The target is a thioredoxin domain-containing protein from Pseudomonas, possibly just one domain of it.

Target sequence: MSVITIDDETFTVEVHQSKIPVVLAFISDNKASGRMKDVLDELAQDLGGKVKVAQKKFEATGMLEKNYDVQSAPTTLLIQTETVVGQYSSDWFKNKIESSLNL

Starting nanobody, numbered sequentially along the chain: EVQLVESGGGLVQAGGSLRLSCAASGFTISSKIMYWYRQAPGKEREWVAAIWGDGRTSYADSVKGRFTISRDNSKNTVYLQMNSLKPEDTAVYYCNVMAIPRPGIASEYWGQGTQVTVSS

The two are predicted to dock like this:
């Protein structure tokens, strides 16, 4: 599976209505975002079918950014729905993301 | 605690109208995307309408032109005005929000639902 790019128009269908958990990253042109994109590509290859991996271009005044209180890029969220198919924990996702950013 | 409480459902004849309310507590709806879903007997829960923090709205094709989602931020309440009701609109209607209970995690919150029954 590959990383999908979403915007306000596709968010409800691709993310909110997803039957599996979604890893959603807000991305810009900075170096940390470049490293995050590499992590997202790896996650999509390793976990395809168990999670959906998505990215959105960060917009400081964007409505999705306001909805999720995202103030900077990169920021990555694990979005859990009532219908979860995967078995990977939020701690696992957090650790994967933090190691990519040297946190 | 995040809570959503739907009200306004009932029995109505085809062609009639109902207005549903979703009172939110434990968070402020003003910047959130708020959703209505419905679930008819024996069917999966389906999306009906959304309202965004900037006031943009969207609707499922089956309800476009008949239903209107709105919000009153001062009352922390979302509404669904349902006009020209059809028997096919019979369902339990739920409101829904995604919130962030802890850093990095977004979770869905659902109300208990309100029954709408449209008789022919």
């Amino acid at each position: 599976m590959s990383v999908i790019t979403i915007d306000d128009e596709t968010f409800t269908v691709e993310v909110h209505q997803s039957k599996i958990p979604v890893v959603l990253a807000f991305i810009s042109d900075n170096k940390a975002s470049g490293r995050m994109k590499d992590v997202l590509d790896e996650l999509a290859q390793d976990l395809g079918g168990k999670v959906k991996v998505a990215q959105k271009k960060f917009e400081a005044t964007g409505m999705l950014e306001k909805n999720y209180d995202v103030q900077s890029a990169p920021t990555t969220l694990l979005i859990q729905t009532e219908t979860v198919v995967g078995q990977y924990s939020s701690d696992w996702f957090k650790n994967k993301i933090e190691s990519s950013l040297n946190l | 605690e995040v809570q959503l409480v739907e009200s306004g459902g009932g029995l109505v004849q085809a062609g009639g109208s109902l207005r549903l309310s979703c009172a939110a507590s434990g968070f402020t709806i003003s910047s959130k995307i708020m959703y209505w879903y419905r679930q008819a007997p024996g069917k999966e829960r389906e999306w009906v309408a959304a309202i965004w923090g900037d006031g943009r709205t969207s609707y499922a094709d089956s309800v476009k032109g008949r239903f209107t989602i709105s919000r009153d931020n001062s009352k922390n309440t979302v509404y669904l005005q349902m006009n020209s009701l059809k028997p096919e609109d019979t369902a339990v209607y739920y409101c829904n929000v995604m919130a962030i209970p802890r850093p990095g995690i977004a979770s869905e919150y659902w109300g208990q639902g309100t029954q709408v029954t449209v008789s022919s």

Every structure and every effect on binding described here is a computed prediction, not a measurement.

The first design carries N96L in the nanobody's CDR3, where N96 hydrogen-bonds to target H16. It is predicted to bind worse than the starting sequence, which remains the current lead. The variant cannot be placed reliably on the target, so its contacts are unknown. Leucine has no polar side-chain group, and losing the bond to the histidine is the likely cost.

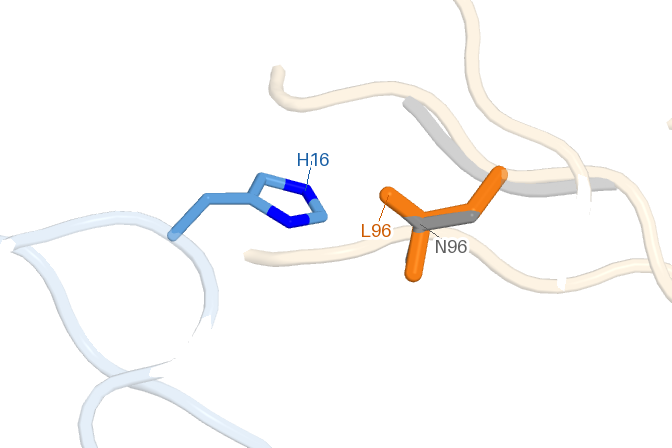
N96L laid onto the earlier design's pose beside target H16, with the old side chain in gray, the new one in orange and the target in blue. Each close-up shows one of several predicted models, with close polar atoms joined by dashes; the discussion ignores those that don't recur across predictions.

K32Q/I33N/I105K changes CDR1 and CDR3 together. K32 hydrogen-bonds to the backbone of target N67, I33 lies against target F11 and N67 and bonds to N67 through its backbone, and I105 rests on target L78. The result is a large predicted loss, with no dependable pose. Both isoleucines become polar where they meet nonpolar surface, a plausible cause, though this design cannot separate the mutations.

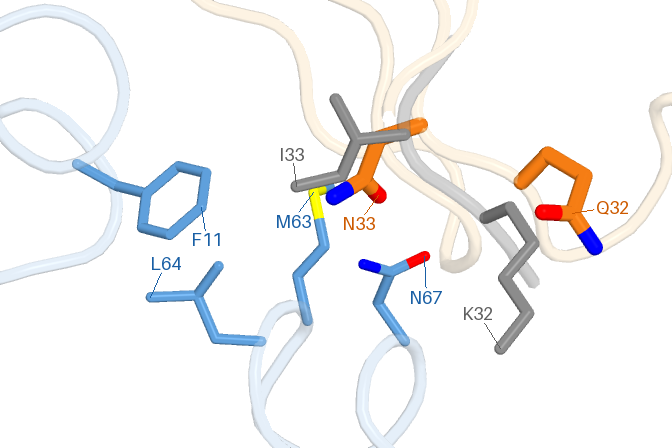
I33N and K32Q with target F11, M63, L64 and N67.

K32Y, on its own, replaces the CDR1 lysine that bonds to the backbone of target N67. The modelled interaction gets weaker, and the binding geometry becomes uncertain. A rigid aromatic ring probably cannot present a hydrogen-bond donor where the flexible lysine does.

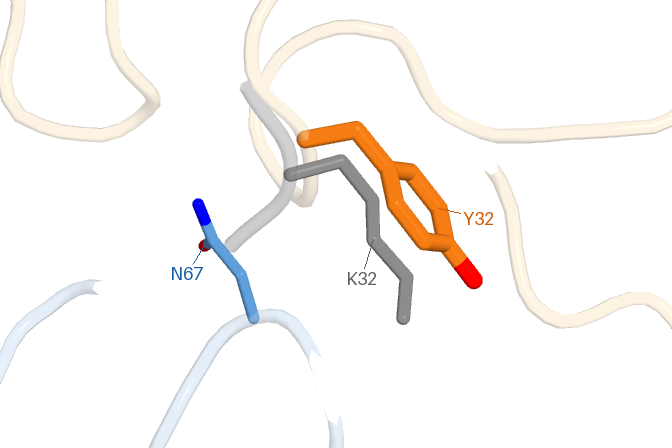
K32Y with target N67.

P103L/G104S/A106S alters the stretch of CDR3 that runs along a target strand. P103 only grazes target K94, while G104 pairs backbone to backbone with target L78. A106 pairs likewise with target L78 and Q80 and sits against Y68 and I79. This design underperforms in silico and yields no trustworthy pose. Backbone pairing depends on loop shape, which replacing a proline and a glycine could disturb, and serine may suit the nonpolar contact less well than alanine.

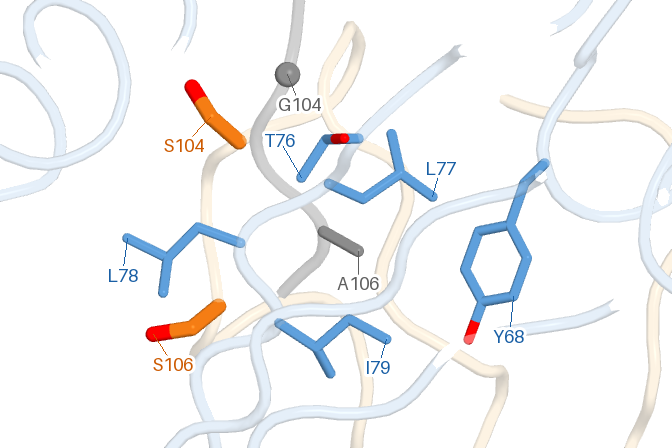
A106S and G104S laid onto the earlier design's pose, with target Y68, T76, L77, L78 and I79.

Next, I33N appears alone, changing the CDR1 side chain that lies against target F11 and N67. It is predicted to bind far worse, again without a reliable pose. This mutation is therefore enough to produce a large loss without K32Q or I105K. The likely reason is that a polar amide is a poor partner for the target's phenylalanine ring.

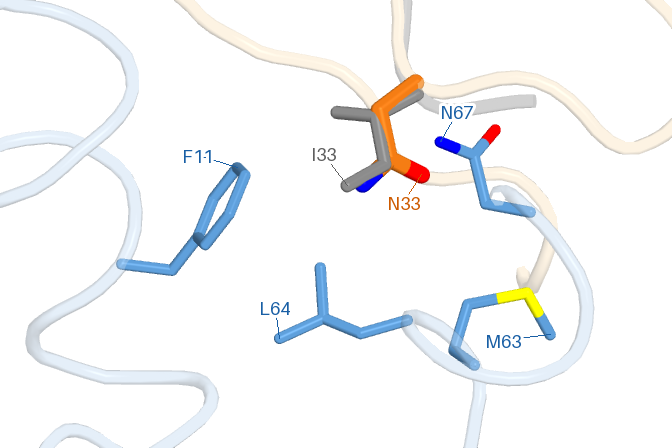
I33N with target F11, M63, L64 and N67.

S31H/R56D/M98Q touches every CDR. S31 lies at the fringe of target K66 and N67, R56 contacts target D8 and forms a salt bridge with it, and M98 leans on target H16 and I79. The predicted effect is strongly negative, and the complex is too uncertain to read contacts from. R56D would put a negative charge beside the target aspartate, making it a natural suspect, but the other mutations may contribute.

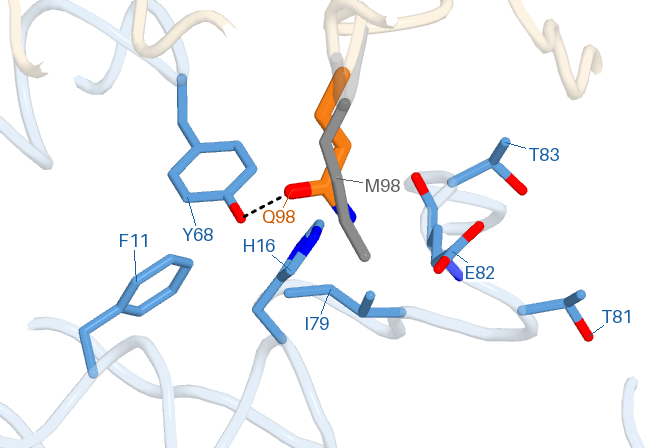
M98Q with target F11, H16, Y68, I79, T81, E82 and T83.

In S31R/A106G, the CDR1 serine near target K66 and N67 grows, and the CDR3 alanine against target Y68 and I79 loses its methyl group. The design is predicted to bind worse and has no well-defined placement. Glycine would give up nonpolar contact and loosen the backbone that pairs with the target strand, while arginine could be repelled by target K66. Either might account for the loss.

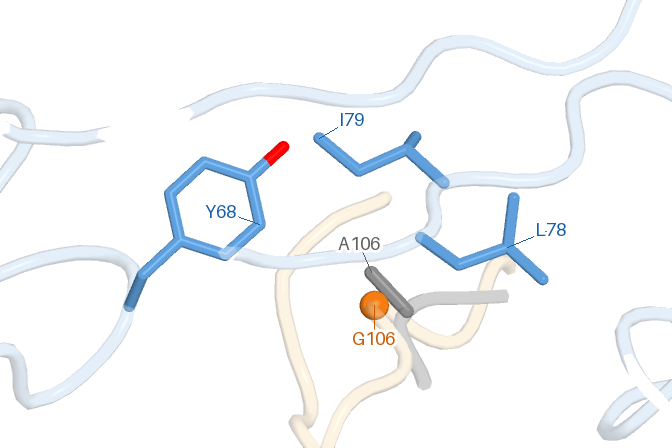
A106G with target Y68, L78 and I79.

I33V/Y35D/R102N trims the isoleucine on target F11 and N67 and replaces Y35, which hydrogen-bonds to target T12 and covers T12 and H16. R102, in CDR3, has no consistent partner. The modelled interaction gets much weaker, leaving no credible pose. The CDR1 mutations are the likelier cause, since both remove packing surface and aspartate brings a charge to the place an aromatic ring filled.

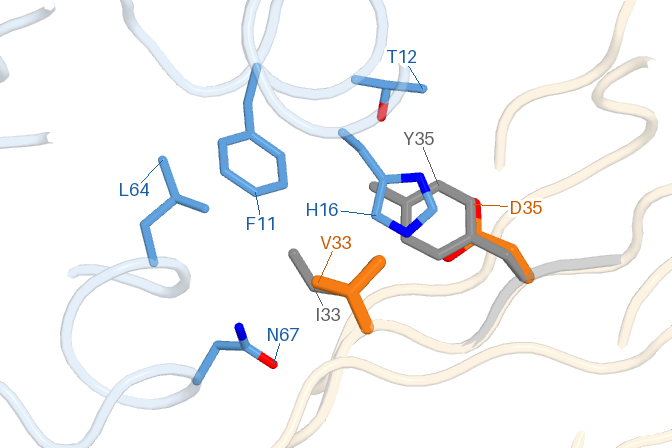
I33V and Y35D laid onto the earlier design's pose, with target F11, T12, H16, L64 and N67.

S107R lengthens a CDR3 residue that merely brushes target Q80. Predicted binding is essentially unchanged, and the mutation is not kept. The arginine also only brushes Q80, which suggests that this side chain has room to vary and contributes little.

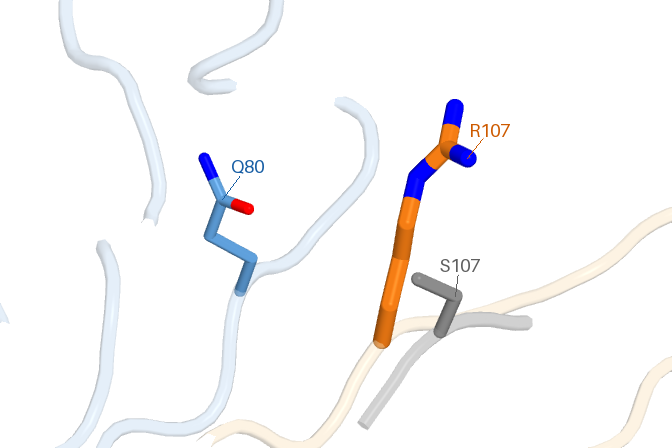
S107R with target Q80.

Y35R/R102F/E108Y replaces the CDR1 tyrosine on target T12 and H16, the uncommitted R102, and E108, which has only faint contact with target H16, Q80 and T81. A large predicted loss follows, and the nanobody finds no convincing position. Y35 is the only firmly engaged residue of the three, so losing its ring is the simplest explanation, though it is not tested alone.

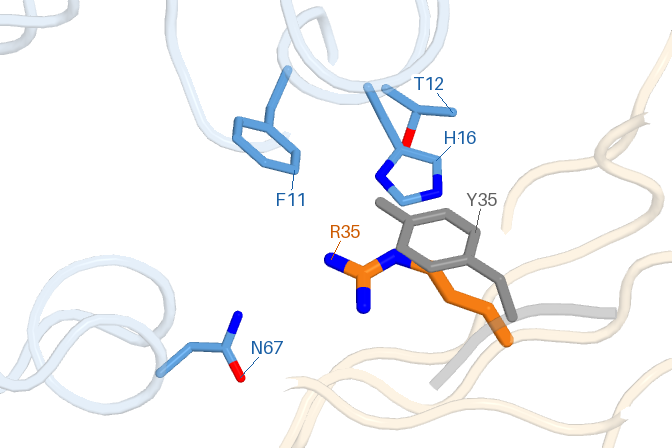
Y35R with target F11, T12, H16 and N67.

M98N/S107Q changes the CDR3 methionine on target H16 and I79, along with the serine near target Q80. It outperforms the starting design in silico by a wide margin and becomes the current lead. N98 packs against target Y68 instead, Q107 still hardly reaches Q80, and framework W47 gains contact with target Q17. A shorter, polar residue at 98 may let the surfaces settle together better. The weak contact at 107 points toward M98N, but neither mutation is isolated.

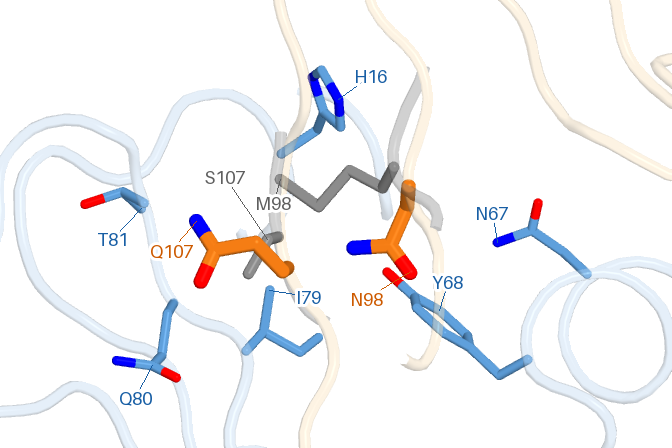
M98N and S107Q with target H16, N67, Y68, I79, Q80 and T81.

W52L/I105L/E108R is built on this lead. W52, in CDR2, spans target D8, F11, M63 and L64, and I105 touches target L78 and S90. In this model E108 hydrogen-bonds to target H16, pairs with the backbone of Q80 and rests on T81. The design is predicted to bind far worse, and its pose shifts. L52 keeps only target D8 and M63, L105 moves to target T83, and R108 engages target H16, T81 and E82. Binder K32 and I33 lose their bonds to target N67, and binder D54 leaves target M63 and approaches the like-charged D8. New contacts, including a salt bridge from R56 to target E9, apparently do not make up for the displaced interface.

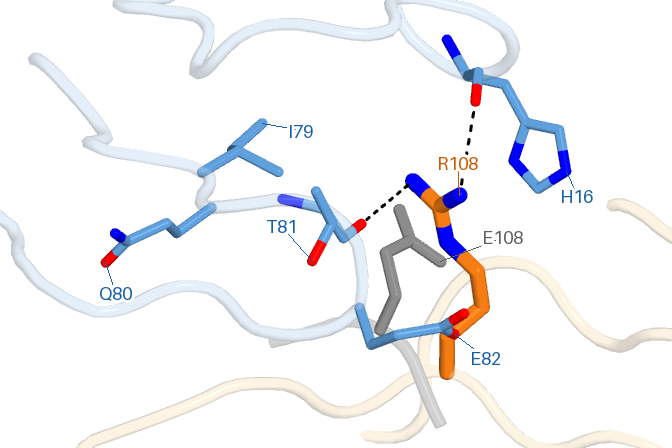
E108R with target H16, I79, Q80, T81 and E82.

G53P puts a ring into CDR2, where the glycine scarcely meets target M63. This is a predicted gain, and the design becomes the current lead. P53 packs against target M63 and K66, and binder S31 now also contacts K66. Proline probably fills spare space with nonpolar surface, and may also steady the loop beside W52.

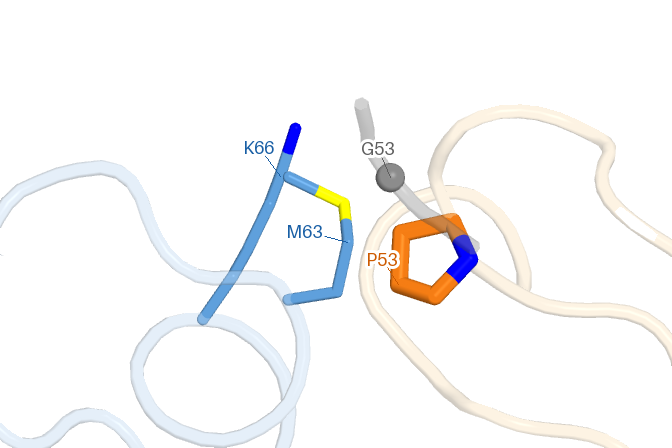
G53P with target M63 and K66.

I33F enlarges the CDR1 residue on target F11 and N67. The predicted effect is sharply negative. F33 keeps those contacts and reaches target M63 and L64, but binder W52 loses target F11 and L64, and W47 loses target T12. Added contacts from K32 to target N67 and R56 to target E9 do not offset this. The ring seems to crowd out the tryptophan. Taken with I33N, this suggests that position 33 needs both nonpolar character and moderate size.

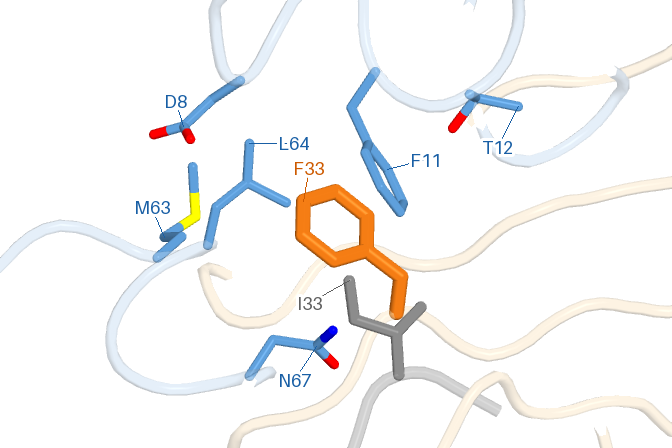
I33F with target D8, F11, T12, M63, L64 and N67.

W52F puts a smaller aromatic in place of the CDR2 tryptophan on target D8, F11, M63 and L64. The modelled interaction becomes much weaker. F52 retains D8 and M63 but misses F11 and L64, just as leucine does. The full reach of the indole ring appears necessary to cover this patch.

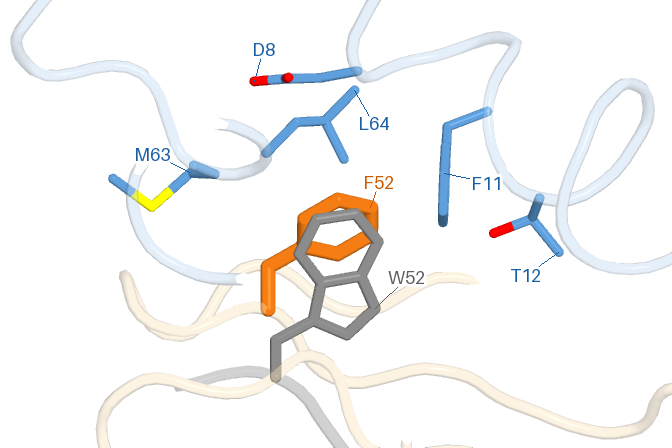
W52F with target D8, F11, T12, M63 and L64.

Y35L/R56K/Q107N changes the tyrosine on target T12 and H16, the arginine paired with target D8, and the glutamine near target Q80. It underperforms the current lead badly in silico, with no reliable pose to inspect. Leucine cannot make the tyrosine's hydrogen bond, and lysine keeps the charge but not the shape of arginine. Either could matter, and the individual effects are unresolved.

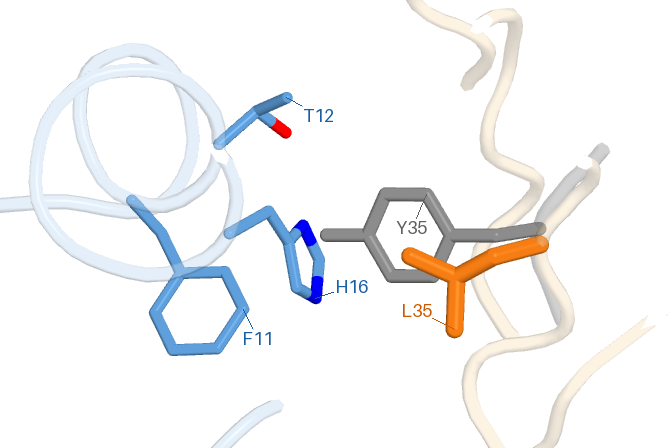
Y35L with target F11, T12 and H16.

S31T/I100V/E108N makes modest changes in CDR1 and CDR3. In the current lead, S31 touches target K66, I100 makes little contact with target Y68, and E108 only skims target H16 and Q80. The design is predicted to bind better and takes over as lead. T31 keeps K66 and adds a backbone hydrogen bond with target N67, V100 settles onto target Y68, and N108 hydrogen-bonds to target H16. Binder K32 now packs on target N67, while N98 bonds to N67 through its backbone and also to Y68. The gain plausibly reflects a closer fit across these residues, and no single mutation can be credited.

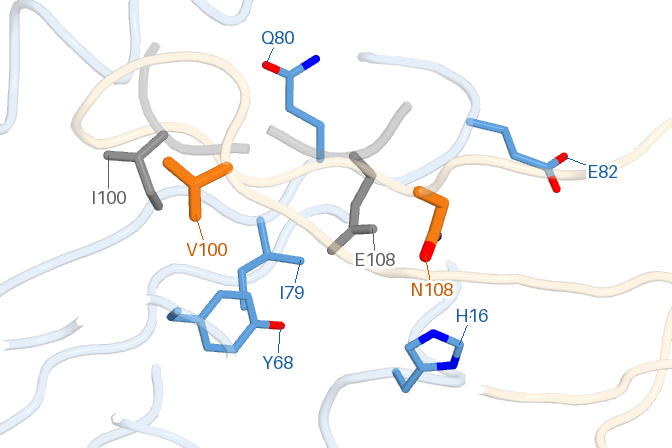
E108N and I100V with target H16, Y68, I79, Q80 and E82.

That design is the best overall. It carries S31T/G53P/M98N/I100V/S107Q/E108N, has a confidently modelled interface, and is predicted to bind far better than the starting nanobody.

Final sequence: EVQLVESGGGLVQAGGSLRLSCAASGFTISTKIMYWYRQAPGKEREWVAAIWPDGRTSYADSVKGRFTISRDNSKNTVYLQMNSLKPEDTAVYYCNVNAVPRPGIAQNYWGQGTQVTVSS

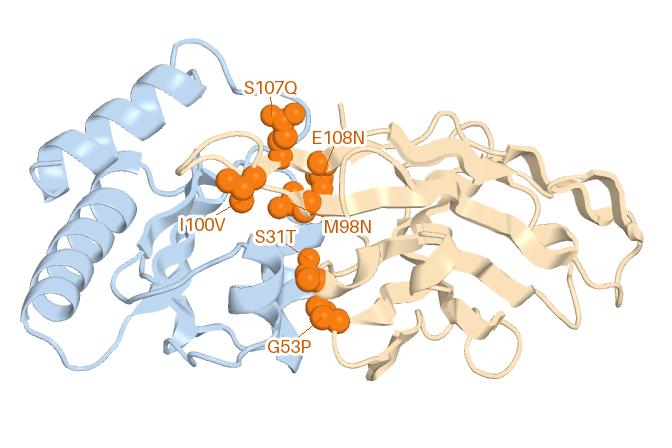
The final complex, with the target in pale blue, the nanobody in pale orange and the side chains that differ from the start as orange spheres.

The predictions favor a binder that covers the target's F11, M63 and L64 patch with tryptophan at 52, a medium aliphatic residue such as isoleucine at 33 beside it, and proline at 53 against target M63 and K66. Around target T12 and H16, they favor aromatic and hydrogen-bonding side chains: Y35, Y37, W47, N96 and N108. Target N67 and Y68 are met by T31, K32 and the compact N98 and V100. Binder G104, I105 and A106 hold CDR3 along the target strand at L78, largely through backbone pairing. Salt bridges from R56 to target D8 and from E44 to target K19 complete the modelled interface, while position 107 appears tolerant.

The clearest things to avoid, from single mutations, are a smaller side chain at 52, a polar or bulky one at 33, tyrosine at 32 and leucine at 96. Replacing Y35, R56 or A106 also accompanies predicted losses, though only in combination with other changes. The predicted gains come from adjusting the fit around these residues while leaving them in place.